# Design review: a two-helix minibinder against ribosomal protein uL10

The target is the bacterial large ribosomal subunit protein uL10, possibly a single domain of it. Its site poses a mixed chemical problem. Target helices present a long nonpolar surface of leucine, isoleucine and phenylalanine, broken up by charged side chains, while nearby loops expose backbone groups that can hydrogen-bond. A binder must cover the greasy part without leaving the polar groups poorly matched.

The starting minibinder has 84 residues: two helices joined by a short loop. Every structure and outcome here was computed, not measured, so real binding could differ from what is described.

Target sequence: MALSKEKKKEMLAKVRTALKGAPSVVFVNFHGLTVAEVTQLRRGLRAAGLGYMVAKKTLAKRALDEVGFTGTLPEFPQEFAFAYPTSEQAIADALAPVRTVYAFQKEHKEHLDIVGGVFEGQYRDKASMLSFATIPSREVLYAQFVNLINSPIQRLAVALDQIAQSKSA

Starting design: GREAIRRRIEELRRELQEIEREMKRIMPHLERQLEFARMNKRYHRRAGKRIAREIREIKELMEAVRANLAIVQELIRILEELLR

Here is the predicted structure of the unmutated complex.
Amino acid sequence: MALSKEKKKEMLAKVRTALKGAPSVVFVNFHGLTVAEVTQLRRGLRAAGLGYMVAKKTLAKRALDEVGFTGTLPEFPQEFAFAYPTSEQAIADALAPVRTVYAFQKEHKEHLDIVGGVFEGQYRDKASMLSFATIPSREVLYAQFVNLINSPIQRLAVALDQIAQSKSA
Amino acid sequence: GREAIRRRIEELRRELQEIEREMKRIMPHLERQLEFARMNKRYHRRAGKRIAREIREIKELMEAVRANLAIVQELIRILEELLR
């Protein structure tokens, strides 16, 4: 559906605002999603502190050019979506947008694909964004570490040292 | 007897070696997180205090992982000595 000149200007401003100051943005190709499924996706992203916006390629390209990211714009379809941070938590963790969208991609593989993004002011291709998506958060890494040290490693060290000293004496 | 003790030492060594491998896997991810947090701080001043806190927390976790990895490695050396 074609937008009036005034509606296109409003949409461009919305896209520009979403992109400006974002530590990362995820470009998403979607197809075959119902209105209900898109609503679910938007709700899930909002709960994670992310916004979701659909734009035509030409309008999105203008907004991206105005923000001035470096690198090569990835190839994307005539219509695509982008996920962007809206909460302070999502802004503070530049990997949160791609990690969250990747979780949705795994649940909706036939309907949703990461096609690239922006990370740290640079355009990134699909392969780069997917590699970033597999990096666990600090909270996850902390939990993994705590699980490892909850074994009685230090009690074992004392006990084994005592056994070794007994054998050596 | 002595064979039962030896089997238990070998089982513990294997468990500690698995823990060592898992701790070693955590470090590259933390290093990458630190790199990204430092770059994020340069580009996004509005969240600067939160990003600085994140950098501190990543560094603190890295130090804890290194210290505990050294303990696990020492325990493995002790067990290997006991098996000789």

In the starting model, helix 1 ran along the target's Leu148, Phe145 and Leu141 towards Phe119. Helix 2 added nonpolar contacts and salt bridges to the target's Glu88 and Arg138. Each design below was compared with the working design, meaning the best one so far.

## Glu22Leu, Ile26Val and Leu75Pro

The design carrying Glu22Leu, Ile26Val and Leu75Pro was predicted to fall far short of the working design in binding, so the starting design stayed in place. Glu22 and Ile26, on helix 1, had packed against the target's Leu148 and its Gln144 and Phe145, respectively. Leu75, on helix 2, had met Leu156. The model gave no reliable placement for the replacements. Proline tends to disrupt helices, which may have contributed, but the three mutations were not separated.

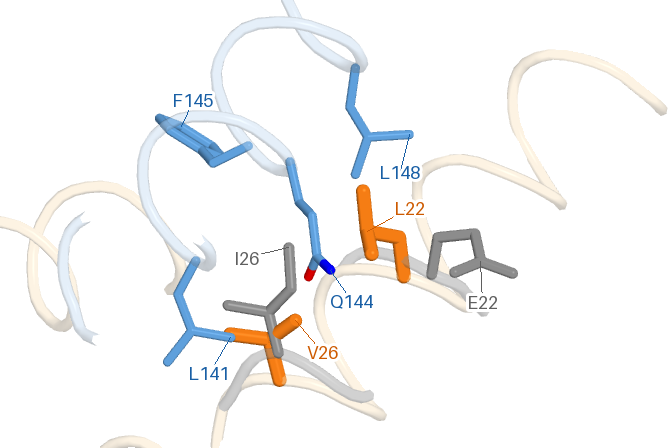
Ile26Val and Glu22Leu on binder helix 1, near target Leu141, Gln144, Phe145 and Leu148; old side chains are gray, new ones orange and target residues blue. In every panel, a dashed line is a polar contact in that particular model; a bond that most other predictions lack is treated as absent in the text.

## Ile9Leu, Glu15Gln and Met39Arg

Taken together, Ile9Leu, Glu15Gln and Met39Arg seemed in the model to help binding, by a plain margin, and all three were carried forward. All sit on helix 1. Leu9 gained packing on the target's Ile163, while residue 15 had no steady contact before or after. Met39 had rested on Glu120; Arg39 kept that contact and added a salt bridge. Pairing opposite charges there probably suited the site, though the gain belongs to the set.

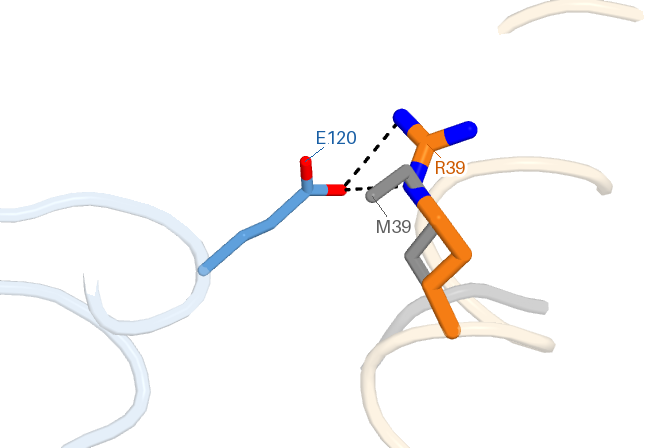
Met39Arg on binder helix 1, beside target Glu120.

## Arg50Ala, Ile51Trp, Leu61Phe and Asn68Val

The predicted effect of Arg50Ala, Ile51Trp, Leu61Phe and Asn68Val on binding was strongly negative, and none was kept. On helix 2 of the working design, Arg50 contacted the target's Glu88, Gln89 and Ala92, and Ile51 also touched Ala92. Leu61 packed on Leu141, Tyr142 and Phe145, and Asn68 on Phe145 and Ile149. The new contacts could not be read with confidence. The added bulk at 51 and 61 may have fitted poorly.

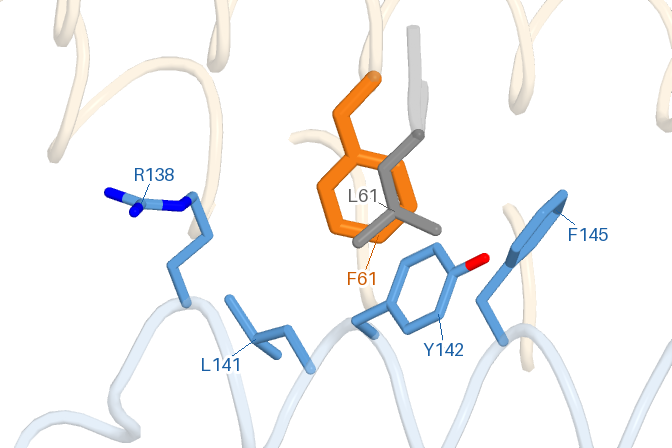
Leu61Phe on binder helix 2, near target Arg138, Leu141, Tyr142 and Phe145.

## Gln33Lys, Arg46Asp, Ile51Ser and Leu79Ile

Gln33Lys, Arg46Asp, Ile51Ser and Leu79Ile were together expected to lower affinity for the target greatly, and the working design was unchanged. On helix 1, the Gln33 side chain had hydrogen-bonded to the backbone of the target's Pro136. Loop residue Arg46 made only slight contact with Lys20. On helix 2, Ile51 packed on Ala92, and Leu79 had no steady contact. No dependable pose emerged for the variant. Serine offers less nonpolar surface than isoleucine, a possible part of the loss.

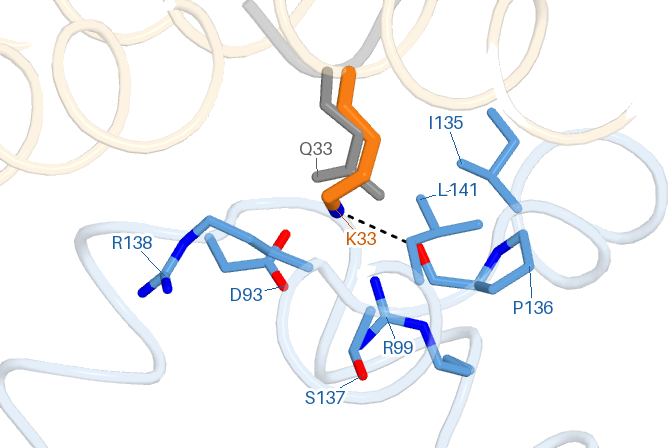
Gln33Lys on binder helix 1, near target Asp93, Arg99, Ile135, Pro136, Ser137, Arg138 and Leu141.

## Ile26Thr, Arg32Tyr, Arg50Gln and Leu82Asn

With Ile26Thr, Arg32Tyr, Arg50Gln and Leu82Asn in place, the binder was predicted to perform far worse than the working design, and the set was dropped. Ile26 had packed on the target's Leu141, Gln144 and Phe145, and Arg32, also on helix 1, on Ile135. On helix 2, Arg50 had hydrogen-bonded to Gln89, while Leu82 had no steady contact. The new interface was too uncertain to interpret. Threonine is more polar than isoleucine, which may have weakened the nonpolar contact at 26.

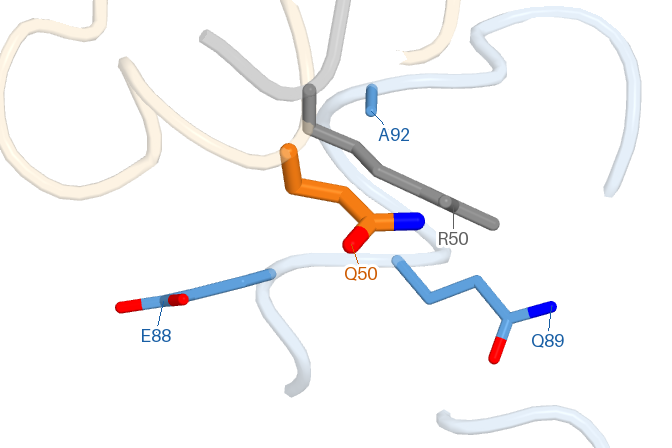
Arg50Gln on binder helix 2, near target Glu88, Gln89 and Ala92.

## Arg8Ile, Glu22Asp and Tyr43His

The set Arg8Ile, Glu22Asp and Tyr43His seemed not to matter for modelled binding, and the working design stayed as it was. All three positions are on helix 1. Residue 8 had no steady contact in either version, and Asp22 kept the packing on the target's Leu148. His43 lost Tyr43's contact with Gly121, and unchanged Arg25 lost a hydrogen bond to Gln144. The contacts do not show why these losses cost so little.

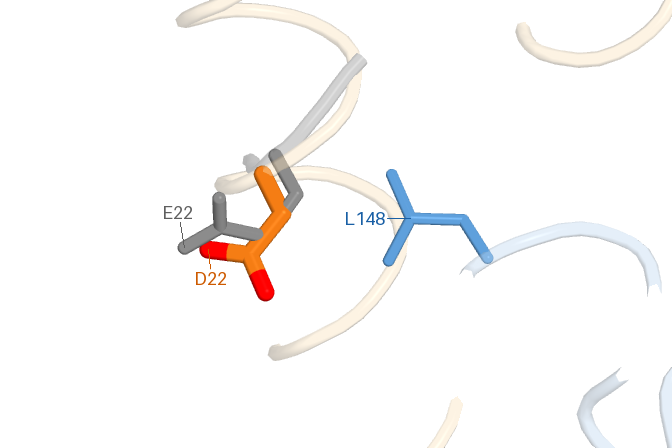
Glu22Asp on binder helix 1, beside target Leu148.

## Ile19Trp, Met23Lys and Leu75Trp

The predicted effect of Ile19Trp, Met23Lys and Leu75Trp on binding was negative, and large; none was carried forward. On helix 1, Ile19 had lightly touched the target's Leu148, while Met23 packed on Phe145 and Leu148. Leu75, on helix 2, had no steady contact in this working design. The variant's contacts could not be trusted. A charged lysine suits a nonpolar patch poorly, a likely contributor, though the tryptophans were never tested apart from it.

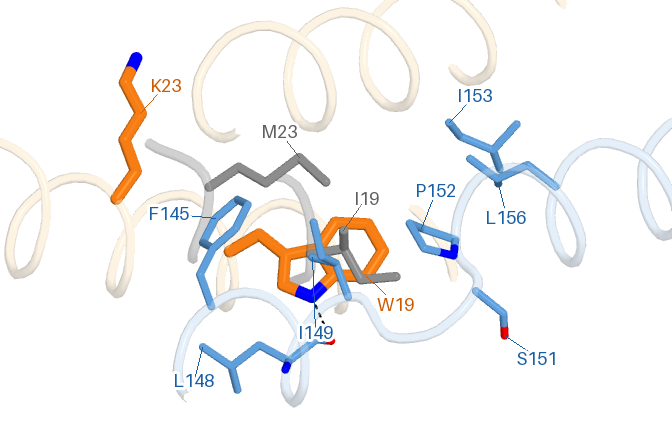
Ile19Trp and Met23Lys on binder helix 1, near target Phe145, Leu148, Ile149, Ser151, Pro152, Ile153 and Leu156.

## Phe36Asn, Val72Met and Arg84Ile

Phe36Asn, Val72Met and Arg84Ile were expected to lower affinity for the target by a wide margin, so the working design held. Phe36, on helix 1, had packed on the target's Leu95, Phe119, Phe132 and Ile135. Val72 on helix 2 and Arg84 at the chain's end had no steady contacts. No replacement contacts could be assigned. Polar asparagine is a poor match for that nonpolar pocket, which may account for some of the damage.

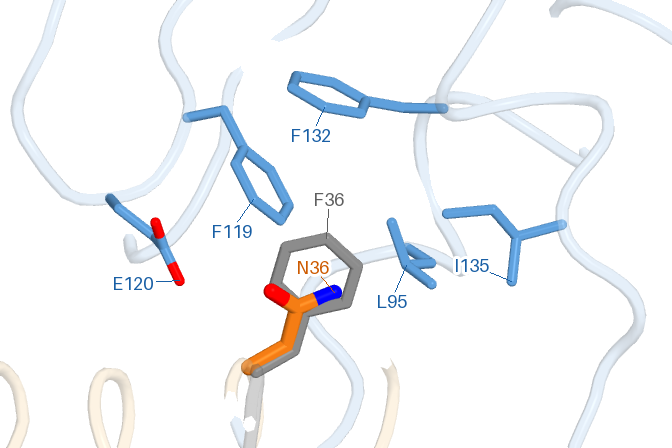
Phe36Asn on binder helix 1, near target Leu95, Phe119, Glu120, Phe132 and Ile135.

## Asn40Gln, Arg50Ala and Val65Leu

The design carrying Asn40Gln, Arg50Ala and Val65Leu was predicted to bind worse than the working design, a plain loss, and was set aside. On helix 1, Asn40's side chain had hydrogen-bonded to the backbone of the target's Ile91; Gln40 packed on Ala94 instead. On helix 2, Ala50 kept contact with Glu88 but lost Gln89 and Ala92, while Leu65 still packed on Phe145. Elsewhere, Arg25 lost its hydrogen bond to Gln144, and Leu61 its contact with Leu141. Losing polar contacts may have mattered, but no single mutation can be blamed.

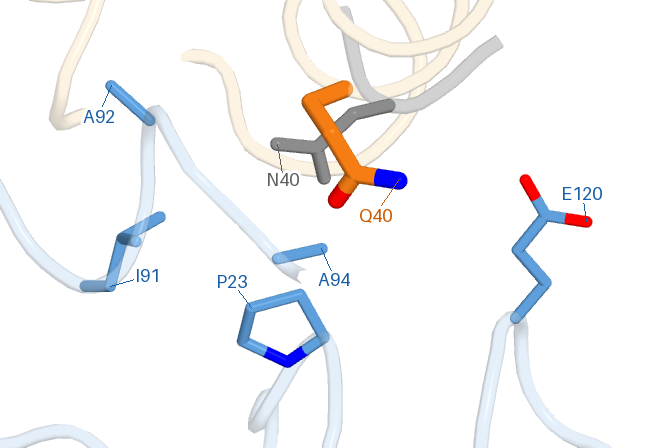
Asn40Gln on binder helix 1, near target Pro23, Ile91, Ala92, Ala94 and Glu120.

## Phe36Ile, Tyr43Arg and Leu79Ala

Phe36Ile, Tyr43Arg and Leu79Ala together seemed in the model to help binding greatly, and all three entered the working design. On helix 1, Ile36 kept the target's Leu95 and Phe119 but gave up Phe132 and Ile135. Tyr43 had touched Gly121; Arg43 packed on Glu120, a plausible match of opposite charges. On helix 2, Ala79 gained Leu160. Gln15 and Asn40 also gained packing, on Leu156 and Pro23. Against that, His44 lost its contacts with Gly21, Arg50 lost Ala92, and Glu54 lay near like-charged Asp93.

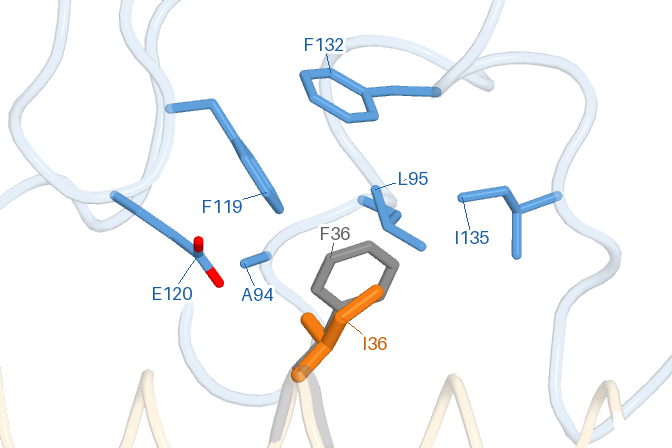
Phe36Ile on binder helix 1, near target Ala94, Leu95, Phe119, Glu120, Phe132 and Ile135.

## Met23Leu, Gln33Leu, Arg50Ala and Ile78Met

The predicted effect of Met23Leu, Gln33Leu, Arg50Ala and Ile78Met on binding was positive, a plain gain, and all four were carried forward. On helix 1, Leu23 kept the target's Phe145 and Leu148. Leu33 exchanged a hydrogen bond to the backbone of Pro136 for packing on Ser137 and Arg138. On helix 2, Ala50 still touched Glu88 but lost Arg50's salt bridge, while Met78 gained Leu160. The new packing may have outweighed the lost polar contacts.

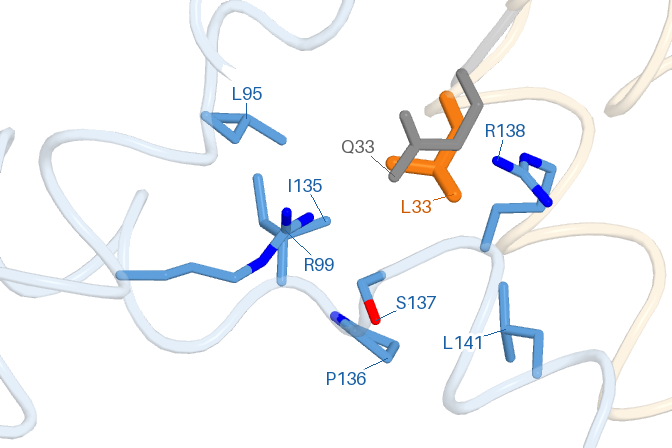
Gln33Leu on binder helix 1, near target Leu95, Arg99, Ile135, Pro136, Ser137, Arg138 and Leu141.

## Glu10Leu, Arg46Lys and Leu82Met

Glu10Leu, Arg46Lys and Leu82Met were expected to leave affinity for the target about where it was, and were not adopted. Residue 10 on helix 1 and residue 46 in the loop lacked steady contacts in both versions. On helix 2, Met82 kept the target's Ala164 and added Leu160. The hydrogen bond to Lys167 also survived, probably because residue 82 makes it through its backbone. Small packing gains at Ile5, Ile19 and Ile36 brought no predicted advantage.

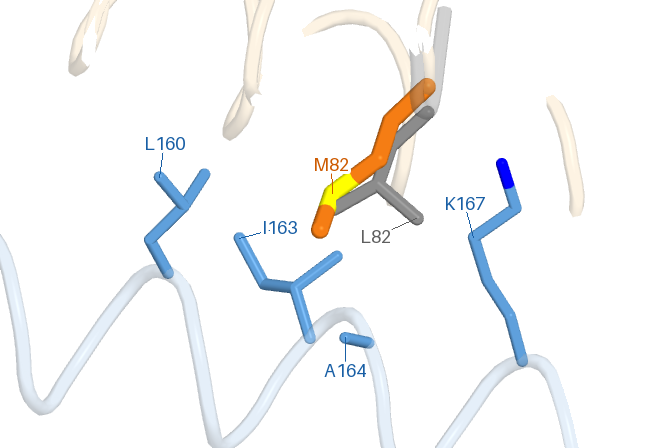
Leu82Met on binder helix 2, near target Leu160, Ile163, Ala164 and Lys167.

## Gln15Glu, Glu22Lys, Gly48Pro and Ala79Ile

The design carrying Gln15Glu, Glu22Lys, Gly48Pro and Ala79Ile was predicted to match the working design in binding, which therefore stayed unchanged. On helix 1, Glu15 and Lys22 kept their packing on the target's Leu156 and Leu148. At the start of helix 2, residue 48 had no steady contact either way; further along, Ile79 stayed on Leu160. Loop residues Arg46 and Ala47 gained contacts with Gly21, Ile91 and Glu88. The preserved packing fits the neutral result.

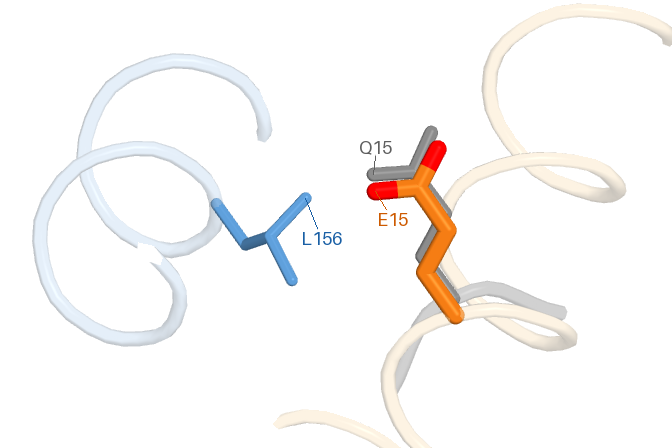
Gln15Glu on binder helix 1, beside target Leu156.

## Leu12Ile, Glu22Lys and Arg46Lys

Leu12Ile, Glu22Lys and Arg46Lys seemed not to matter for predicted binding, and none was adopted. On helix 1, Leu12 had packed on the target's Ala159 and Leu160; Ile12 met Leu156 and Leu160, remaining on nonpolar ground. Lys22 held the contact with Leu148, and loop residue 46 had no steady partner in either form. Similar nonpolar character at 12 probably explains its tolerance.

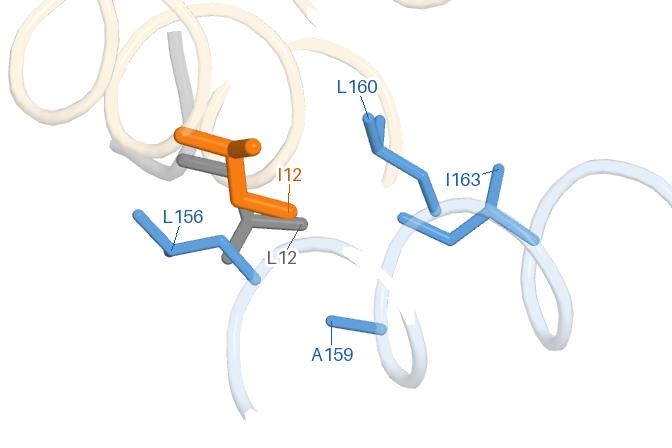
Leu12Ile on binder helix 1, near target Leu156, Ala159, Leu160 and Ile163.

## Ala50Gln, Glu57Asp and Leu61Lys

The predicted effect of Ala50Gln, Glu57Asp and Leu61Lys on binding was negative, a plain loss, and the working design remained. All three lie on helix 2. Gln50 still touched the target's Glu88, and Asp57 kept the salt bridge with Arg138 but not the packing. Lys61 retained Tyr142 while losing Leu141 and Phe145. A charged side chain is a poor substitute for leucine there, a likely but unisolated cause.

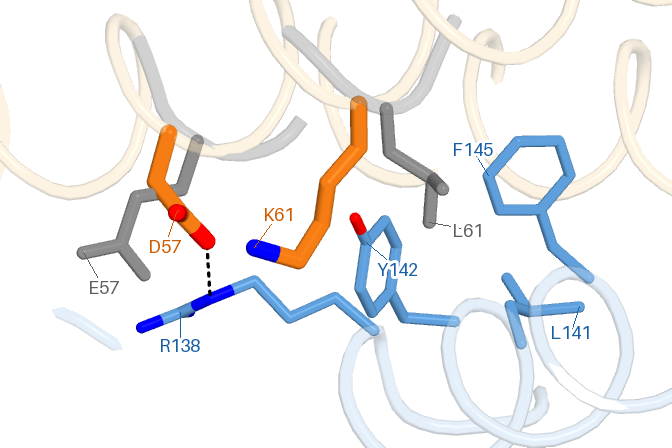
Leu61Lys and Glu57Asp on binder helix 2, near target Arg138, Leu141, Tyr142 and Phe145.

## Leu16Tyr, Ile36Tyr and Leu61Trp

Leu16Tyr, Ile36Tyr and Leu61Trp were expected to lower affinity for the target severely, and were rejected. On helix 1, Tyr16 kept the target's Leu156, added Leu160 and hydrogen-bonded to the backbone of Leu156 and Ala157. Tyr36 kept Leu95 and reached Phe119, Phe132 and Ile135. On helix 2, Trp61 exchanged Leu141 for Arg138, while Ile58 lost Arg138. These contacts do not explain so large a drop; strain from three bulky aromatics is only a possibility.

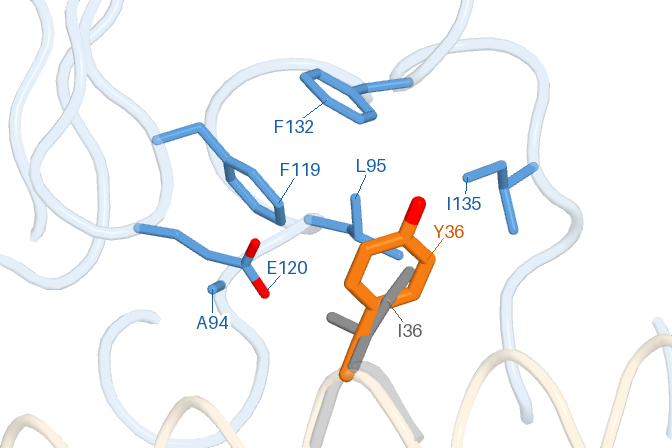
Ile36Tyr on binder helix 1, near target Ala94, Leu95, Phe119, Glu120, Phe132 and Ile135.

## His44Ser, Val65Ile and Met78Ile

With His44Ser, Val65Ile and Met78Ile, the binder was predicted to perform about as well as the working design, which was retained. In the loop, Ser44 gave up the target's Pro23 for slight contact with Ile91. On helix 2, Ile65 stayed on Phe145, but Ile78 lost Leu160. Asn40 also lost Pro23, while Ile36, Arg46 and Ala47 gained packing on Phe119, Ile91 and Glu88. Those gains may have balanced the losses.

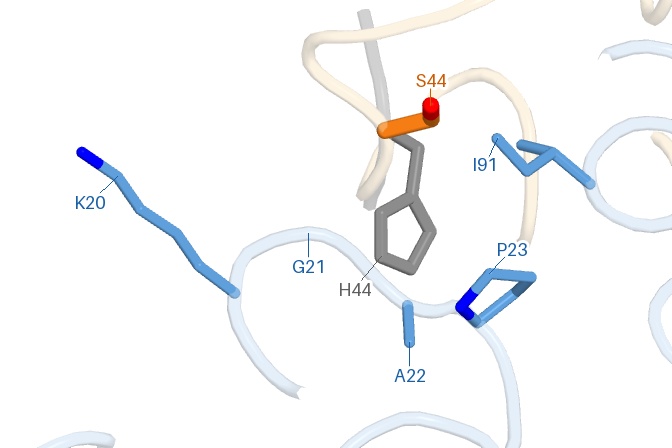
His44Ser in the binder loop, near target Lys20, Gly21, Ala22, Pro23 and Ile91.

## The resulting design

The best design overall was the one that introduced Met23Leu, Gln33Leu, Arg50Ala and Ile78Met. It also carried Ile9Leu, Glu15Gln, Met39Arg, Phe36Ile, Tyr43Arg and Leu79Ala, and was predicted to bind far better than the start.

Final design: GREAIRRRLEELRRQLQEIERELKRIMPHLERLLEIARRNKRRHRRAGKAIAREIREIKELMEAVRANLAIVQELIRMAEELLR

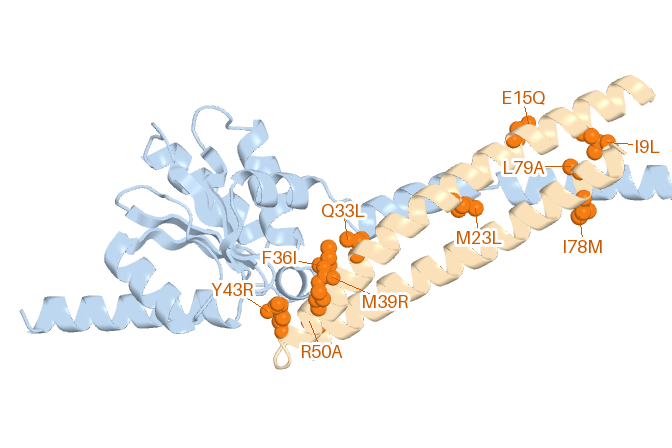
The whole final complex, with the target in pale blue, the binder in pale orange and side chains changed from the start as orange spheres.

## What this target wants from a binder

The predictions favor a continuous nonpolar stripe. On helix 1, that means leucine at 23, isoleucine at 26 and 36, and leucine at 33; on helix 2, leucine at 61. These cover the target's Leu95, Leu141, Phe145 and Leu148, and the edge near Arg138. Polar or charged replacements at 23, 26, 36 and 61 appeared only in losing sets, as did the larger aromatics at 61 and tyrosine at 36.

Around the stripe, charge should be matched. Arginine at 39 and 43 suits the target's Glu120, and glutamate at 54 and 57 suits Arg138. Asparagine at 40 is worth keeping for its hydrogen bond to the backbone of Ile91. Position 50 is less clear: alanine appeared in both winning and losing sets.

Some sites look forgiving. Aspartate or lysine at 22, isoleucine at 12 or 65, and methionine at 82 all came with neutral results. Proline at 75 is best avoided, although proline at 48 was tolerated. Because mutations were always grouped, these remain preferences to test singly, and extra contacts alone should not be taken as proof of a better binder.